# Design review: a minibinder against a four helix bundle protein

The target is a four helix bundle protein from Bacteroidota.

Target sequence: MYIFSFEKLEVWQNARMFILDIYKLTSKFPSNELFGIASQIKRSASSIATNIAEGTSRNTSKDKAHFLTISYSSAMETLNHLIISKDLNYVSETDYVASREKIEKICNQINNLKKYYLSQQ

Starting binder sequence: SRRTLDEEEEAYTEQVEPLQARIQEIRDAPGENDPEENAKRIAVLEHVAEFFRELRAEVRRRKQ

Predicted structure:
Amino acid sequence: MYIFSFEKLEVWQNARMFILDIYKLTSKFPSNELFGIASQIKRSASSIATNIAEGTSRNTSKDKAHFLTISYSSAMETLNHLIISKDLNYVSETDYVASREKIEKICNQINNLKKYYLSQQ
Amino acid sequence: SRRTLDEEEEAYTEQVEPLQARIQEIRDAPGENDPEENAKRIAVLEHVAEFFRELRAEVRRRKQ
């Protein structure tokens, strides 16, 4: 079967695994948050991976970099929701630290890929 | 529990729906983009949507 180029990107692979981590994390949230913060953090986490992938479909380096900027913004939104979830005691300190470290690694990889695309102009 | 599996299934459905809507927007209003580029955009979005559909299918199997 055809393998899309984005599937080979380490940053996309990490963002994909992070989606699964967020779904597992939010499964422990109170049910009254199903359509609240649990929904919001799952959506923003999924957007990290989706925007990385969609950027690879664009023809110009400028457009590719633009989607990486959107992905980075989604990572910041995810971090905000994660911090709020910790403040609300939905997330343990251990899980918070682990999840935050994954966001930080993904953000660094996004920045490196964005620099690469912009250098190709 | 069965209730948790129902919630997980719904969450994956909520991820698929916006991707399908985005795909339809590209088809309905291709804009100034090259048709081949738009086809690549759609193919990528369909593949991402399939990732969530596969997760949903796994939840559905666990409910059996």
């Amino acid at each position: 079967m055809y393998i899309f180029s984005f599937e080979k990107l380490e940053v996309w692979q990490n963002a994909r695994m992070f989606i699964l981590d967020i779904y597992k994390l939010t499964s422990k949230f109170p049910s009254n948050e199903l359509f609240g913060i649990a929904s919001q953090i799952k959506r923003s986490a999924s957007s990290i991976a989706t925007n990385i992938a969609e950027g690879t479909s664009r023809n110009t380096s400028k457009d590719k970099a633009h989607f990486l900027t959107i992905s980075y913004s989604s990572a910041m939104e995810t971090l905000n929701h994660l911090i709020i979830s910790k403040d609300l005691n939905y997330v343990s300190e251990t899980d918070y630290v682990a999840s935050r470290e994954k966001i930080e690694k993904i953000c660094n990889q996004i920045n490196n890929l964005k620099k690469y695309y912009l250098s190709q102009q | 529990s069965r209730r948790t599996l129902d919630e997980e299934e719904e969450a994956y459905t909520e991820q698929v729906e916006p991707l399908q809507a985005r795909i339809q927007e590209i088809r309905d209003a291709p804009g100034e983009n090259d048709p081949e580029e738009n086809a690549k955009r759609i193919a990528v979005l369909e593949h991402v949507a399939e990732f969530f559909r596969e997760l949903r299918a796994e939840v559905r199997r666990r409910k059996q």

None of these binders has been made or tested; all structures and binding effects are computed predictions.

## Glu37 to Met

Predicted affinity after mutating Glu37 to Met stands far below that of the starting design, which remains the reference, meaning the best design so far. Binder Glu37, in helix 2, forms a salt bridge with target Arg58 and a hydrogen bond to the backbone of target Asn59. The mutant cannot be placed reliably on the target. Methionine has no carboxylate, and losing those bonds probably outweighs any relief of repulsion from nearby target Asp63.

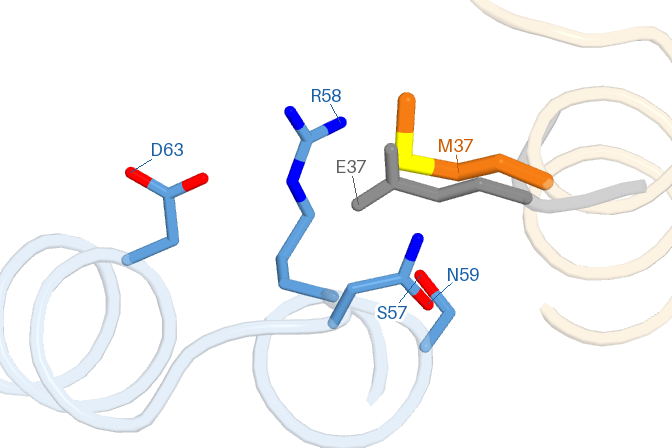
Binder Glu37 (gray) to Met (orange), with target Ser57, Arg58, Asn59 and Asp63 in blue. Here and below, any dashes link polar atoms that lie close in one sampled model; the discussion ignores those that don't recur across predictions.

## Gln15 to Lys, Glu37 to Leu, Phe51 to Asp

With Gln15 to Lys, Glu37 to Leu and Phe51 to Asp installed, the binder is expected to be far inferior. In the reference, Gln15 of helix 1 hydrogen bonds to target Tyr23 and Ser46, and Phe51 of helix 2 rests against target Arg16 and Ile19. The mutant has no dependable binding mode. It puts charges at both sites and removes the Glu37 carboxylate, any of which could be responsible.

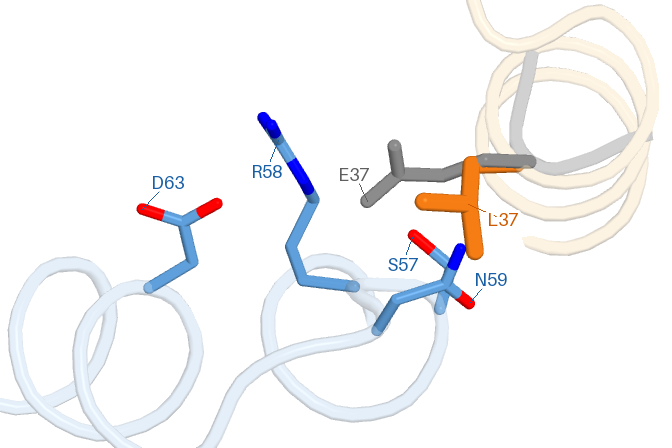
Glu37 to Leu, laid onto the reference pose, near target Ser57, Arg58, Asn59 and Asp63.

## Arg3 to Lys, Glu14 to Ala, Val44 to Phe

Together, Arg3 to Lys, Glu14 to Ala and Val44 to Phe sharply decrease predicted affinity. In helix 1, Arg3 hydrogen bonds to target Ser31, while Glu14 only grazes the surface. Val44, in helix 2, nestles among target Phe4, Phe6, Ala53 and Ser57. A phenyl ring may overfill that space, but the mutant's placement is uncertain and the mutation is not isolated.

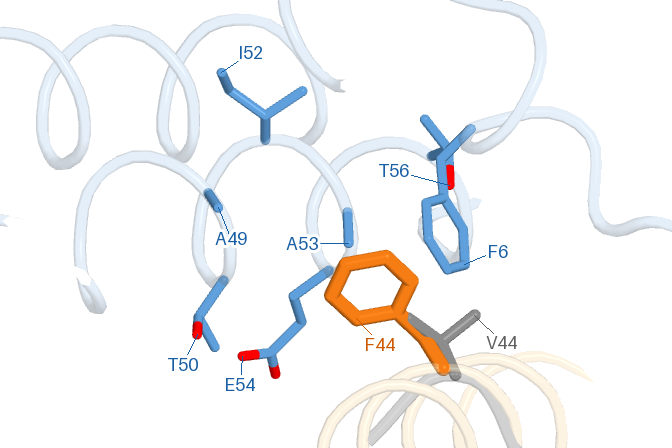
Val44 to Phe, laid onto the reference pose, among target residues including Phe6, Thr50 and Ala53.

## His47 to Arg

Computed affinity after mutating His47 to Arg stands far above that of the reference. This helix 2 histidine lies against target Phe4 and Phe6 and hydrogen bonds to target Glu7. Arginine keeps the aromatic contacts and turns the hydrogen bond into a salt bridge. Its long chain and dependable positive charge probably suit a patch where rings adjoin an acid. This mutant becomes the reference.

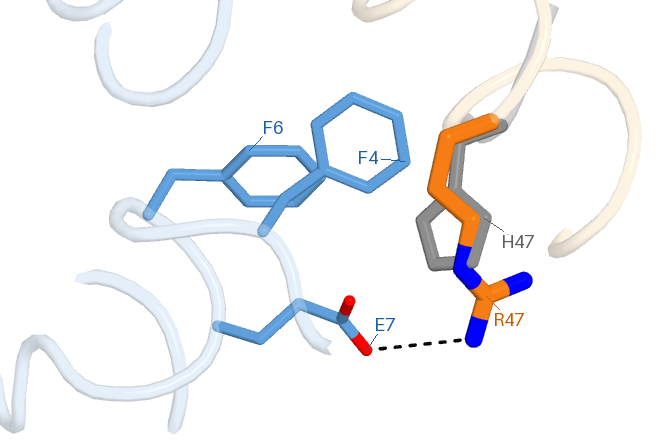
His47 to Arg, with target Phe4, Phe6 and Glu7.

## Glu14 to Gln, Glu37 to Pro, Val44 to Leu

With Glu14 to Gln, Glu37 to Pro and Val44 to Leu in place, predicted binding is much poorer. No trustworthy complex emerges. Proline cannot reproduce the bonds from Glu37 to target Arg58 and Asn59, and leucine may crowd the space that valine fills beside target Ala53. Neither effect can be separated from the change at the peripheral Glu14.

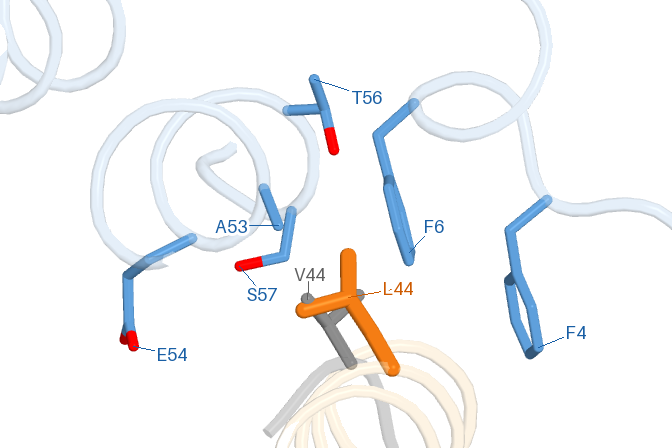
Val44 to Leu, with target residues including Phe4, Phe6, Ala53 and Ser57.

## Phe52 to Ile

Changing Phe52 to Ile greatly decreases modelled affinity. The ring reaches from helix 2 to target Ile19 and Ser46, whereas isoleucine makes no lasting contact. Binder Val48 also moves from target Thr50 to Phe6, and binder Gln15 loses its hydrogen bond to target Tyr23. Hydrophobicity alone seems insufficient without the ring's reach and shape.

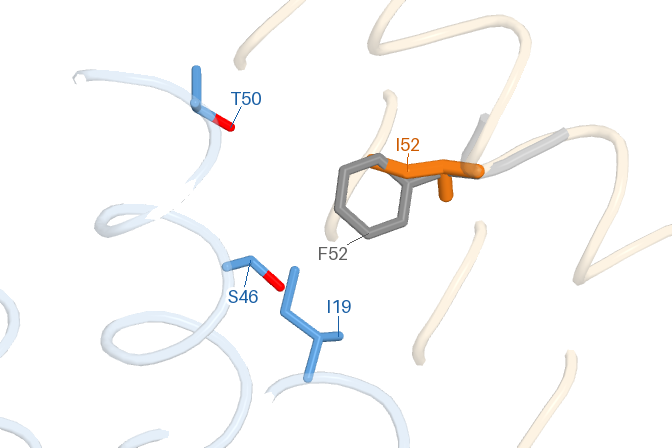
Phe52 to Ile, with target Ile19, Ser46 and Thr50.

## Pro18 to His, Leu19 to Val, Arg62 to Gln

Predicted affinity after Pro18 to His, Leu19 to Val and Arg62 to Gln stands above that of the reference. Their own contacts do not explain it: His18 loses proline's faint contact with target Arg43, Val19 skims target Thr50 as leucine does, and position 62 stays out of the interface.

Elsewhere in helix 1, binder Glu7 gains a salt bridge with target Lys42, and binder Thr4 and Glu8 meet target Ser27 and Tyr23, respectively, while Gln15 loses its hydrogen bonds. Removing a proline may let the helix settle differently, though no mutant tests that alone. All three mutations carry forward.

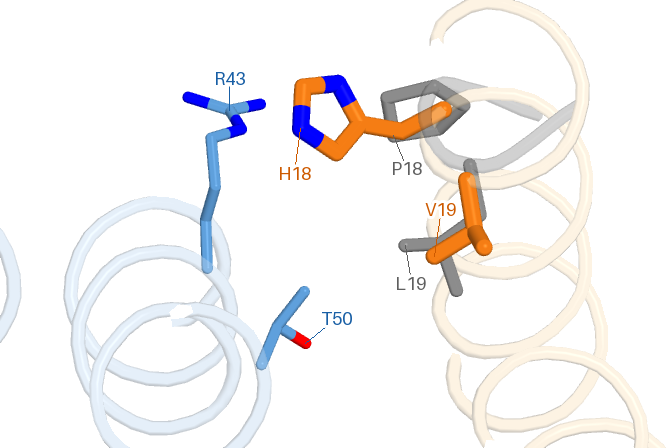
Leu19 to Val and Pro18 to His, with target Arg43 and Thr50.

## Arg3 to Val, Arg22 to Tyr, Ala43 to Met

With Arg3 to Val, Arg22 to Tyr and Ala43 to Met installed, the design is expected to bind far more weakly. Val3 loses arginine's contact with target Leu34. Tyr22, in helix 1, replaces a salt bridge to target Glu54 with a hydrogen bond, and Met43, in helix 2, touches target Phe4 as alanine does. Binder Glu7, Glu8 and Leu45 also lose their respective links to target Lys42, Tyr23 and Glu54, suggesting a broad loosening that cannot be assigned to one mutation.

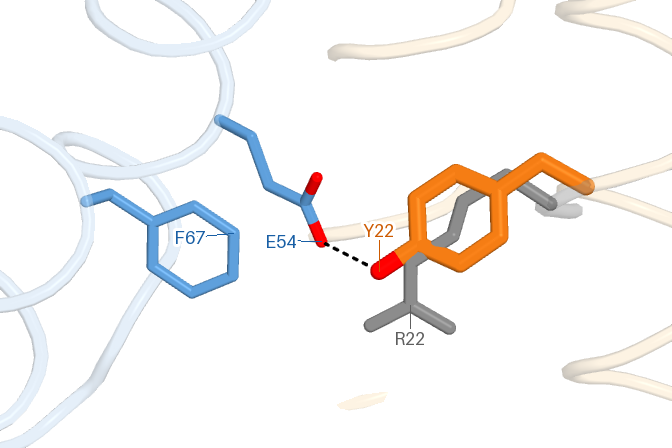
Arg22 to Tyr, with target Glu54 and Phe67.

## Gln20 to Glu, Glu37 to Asp, Arg47 to Gln

Combining Gln20 to Glu, Glu37 to Asp and Arg47 to Gln steeply lowers computed affinity. The mutant's position on the target is unresolved. Gln20 has no regular partner in the reference, so suspicion falls on the others: aspartate may be too short for target Arg58 and Asn59, and glutamine cannot form a salt bridge with target Glu7.

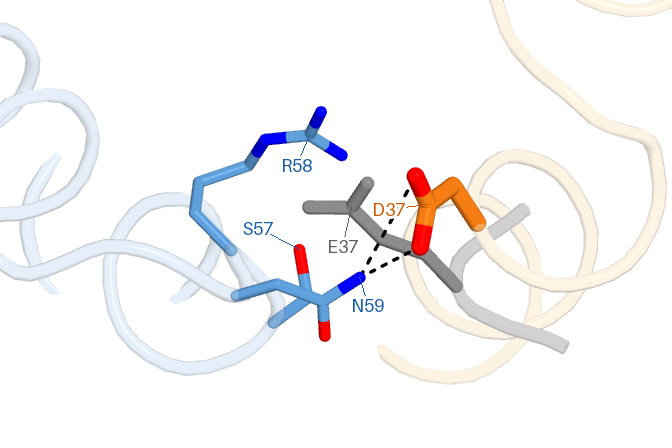
Glu37 to Asp, with target Ser57, Arg58 and Asn59.

## Arg3 to Phe, Glu10 to Arg, Arg22 to His

Predicted affinity after Arg3 to Phe, Glu10 to Arg and Arg22 to His stands about level with that of the reference, which is retained. The binder shifts, and position 3 leaves target Leu34 for Leu20, Tyr23, Lys24 and Ser27. His22 hydrogen bonds to target Glu54 in place of the salt bridge, and position 10 remains unengaged.

Binder Glu8 and Glu14 gain contacts with target Leu20 and Tyr23, respectively, while binder Thr4 leaves target Ser27 and binder Glu7 leaves target Leu34 and Lys42. Gains and losses appear to cancel.

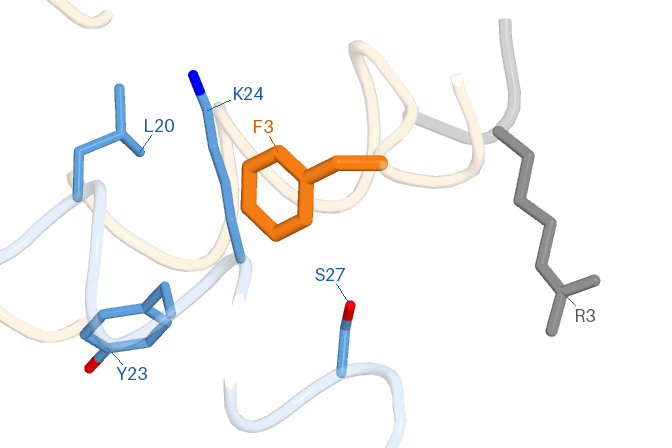
Arg3 to Phe, with the old binder laid onto the new pose, beside target Leu20, Tyr23, Lys24 and Ser27.

## Arg3 to Tyr, Tyr12 to Ile, Arg47 to Leu

With Arg3 to Tyr, Tyr12 to Ile and Arg47 to Leu, the binder is predicted to be far inferior. In the reference, Arg3 touches target Leu34 and Tyr12 leans from helix 1 against target Tyr23. The mutant yields no reliable arrangement to compare. Removing the charge that pairs with target Glu7 is a plausible cause, as is removing the ring at position 12.

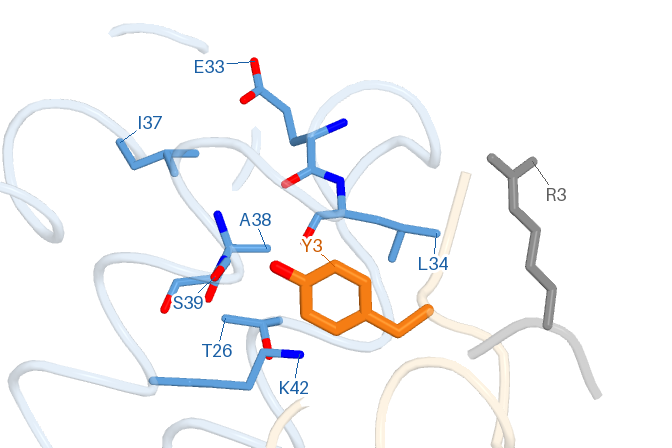
Arg3 to Tyr, laid onto the reference pose, near target residues including Thr26, Leu34 and Lys42.

## Glu7 to Ile

Within the binder, changing Glu7 to Ile greatly decreases predicted affinity. Isoleucine preserves the contact with target Leu34 but forfeits the salt bridge to target Lys42. Binder Ala11 now touches that lysine, apparently a poor substitute for an opposite charge. The Phe3 mutant loses the same bridge at little net cost, so its importance may depend on how helix 1 sits.

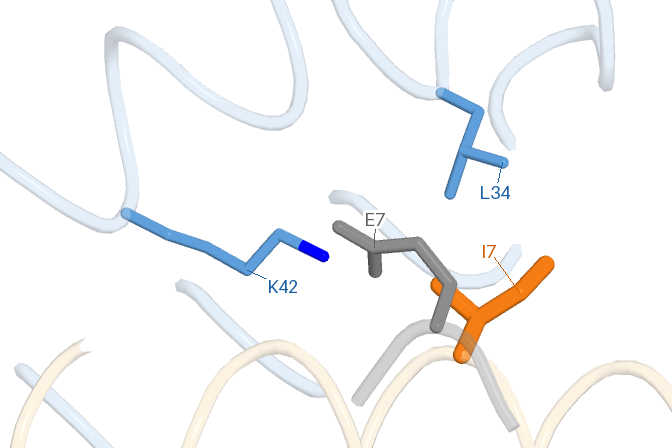
Binder Glu7 to Ile, with target Leu34 and Lys42.

## Ala11 to Phe, Glu37 to Asp, Arg47 to His

Modelled affinity after Ala11 to Phe, Glu37 to Asp and Arg47 to His falls far below that of the reference. No convincing bound structure results. Restoring histidine undoes the large gain from Arg47 and probably contributes. A bulky ring where Ala11 meets target Tyr23, and a shorter acid facing target Arg58, may add to the cost.

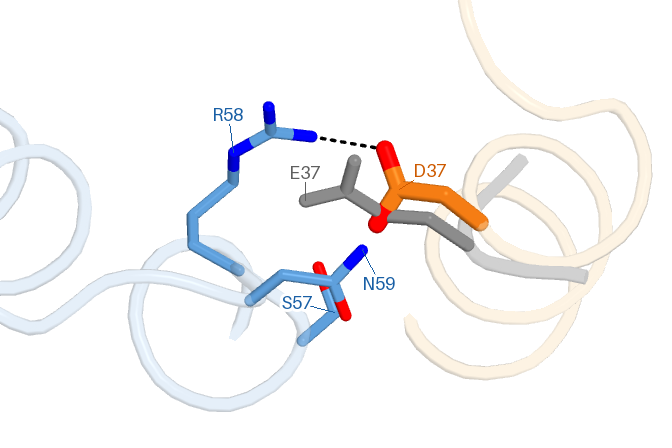
Glu37 to Asp, beside target Ser57, Arg58 and Asn59.

## Arg47 to Asn

With only Arg47 changed to Asn, binding is expected to be much weaker. The mutant cannot be positioned with confidence. Asparagine is short and neutral, so it probably covers target Phe4 and Phe6 poorly, and it offers no charge to target Glu7.

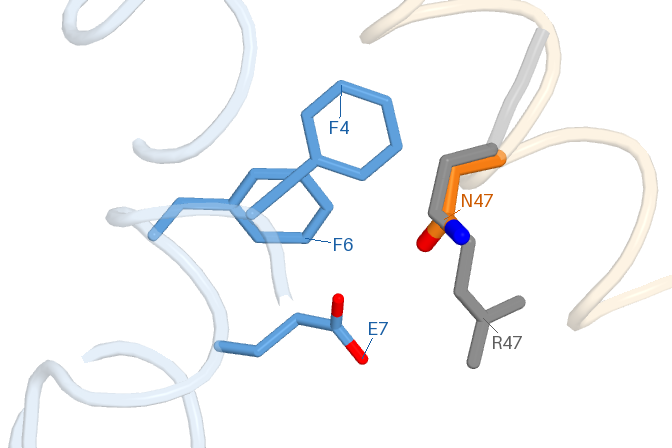
Arg47 to Asn, with target Phe4, Phe6 and Glu7.

## Lys40 to Tyr

Changing Lys40 to Tyr increases predicted affinity. This helix 2 lysine touches target Ser57 and hydrogen bonds to target Asn59. Tyrosine gives up that bond, keeps Ser57 and reaches target Phe4, where added aromatic packing is a likely benefit.

Binder Glu37 adjusts too, exchanging its bond to the backbone of target Asn59 for another hydrogen bond to that residue. It eases away from target Asp63 and packs less against target Arg58, while keeping the salt bridge. This mutant becomes the reference.

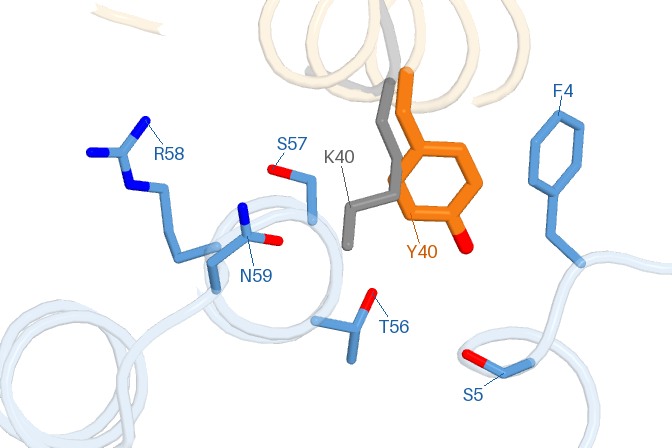
Lys40 to Tyr, with target residues including Phe4, Ser57 and Asn59.

## Arg47 to Pro

Computed affinity after mutating Arg47 to Pro stands far below that of the reference. The binding mode becomes uncertain. Proline removes the charge facing target Glu7 and the long chain lying across target Phe4 and Phe6. Lacking a backbone amide hydrogen, it may also kink helix 2.

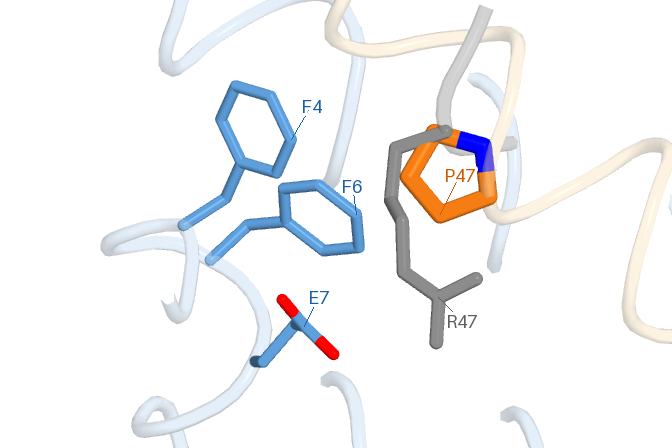
Arg47 to Pro, with target Phe4, Phe6 and Glu7.

## Leu45 to Gln

With Leu45 changed to Gln, the binder is predicted to be far inferior. Leucine lies against target Glu54, and the mutant has no well-defined placement. A polar amide may spoil that packing or the binder's own helix packing, but the lost contact alone hardly explains so large a drop.

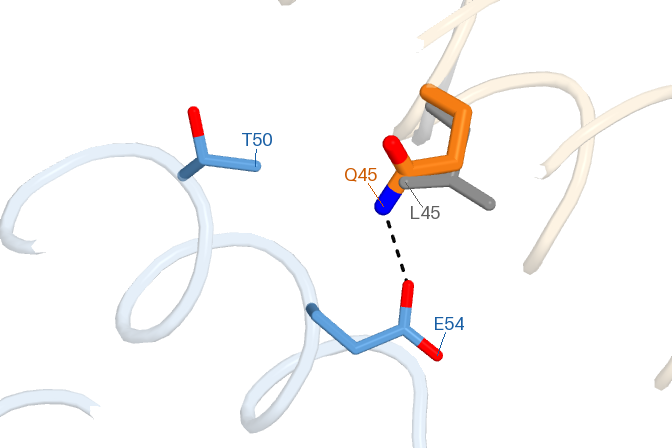
Leu45 to Gln, with target Thr50 and Glu54.

## The resulting design

The best design overall is the reference established by Lys40 to Tyr, which also carries His47 to Arg, Pro18 to His, Leu19 to Val and Arg62 to Gln. Its predicted binding is far better than that of the starting design, and its interface is modelled with confidence.

Final binder sequence: SRRTLDEEEEAYTEQVEHVQARIQEIRDAPGENDPEENAYRIAVLERVAEFFRELRAEVRRQKQ

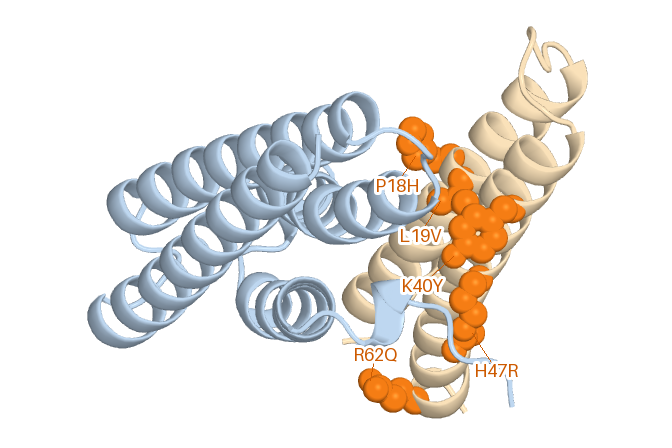
The whole final complex, with the target pale blue, the binder pale orange and side chains that differ from the start as orange spheres.

## What this target wants from a binder

On helix 2, the predictions favor covering target Phe4 and Phe6 while pairing with neighboring charges. Arginine at 47 does both and outperforms every alternative tried. They also favor tyrosine at 40 against target Phe4, glutamate at 37 for target Arg58 and Asn59, leucine at 45 beside target Glu54, and phenylalanine at 52 reaching target Ile19 and Ser46. Each preference is supported by a single mutation. The case for compact valine at 44 rests only on combined mutations.

On helix 1, the predictions favor glutamate at 7, paired with target Lys42. Ala11 and Tyr12 against target Tyr23 are reasonable to keep, as is the His18, Val19 and Gln62 set, although none is tested alone. Positions 3 and 22 tolerate change in one combination.

The predictions argue against neutralizing positions 7, 37 or 47, placing proline at 47, making position 45 polar or trading the ring at 52 for isoleucine. With less certainty, they also disfavor enlarging position 44 or shortening the acid at 37.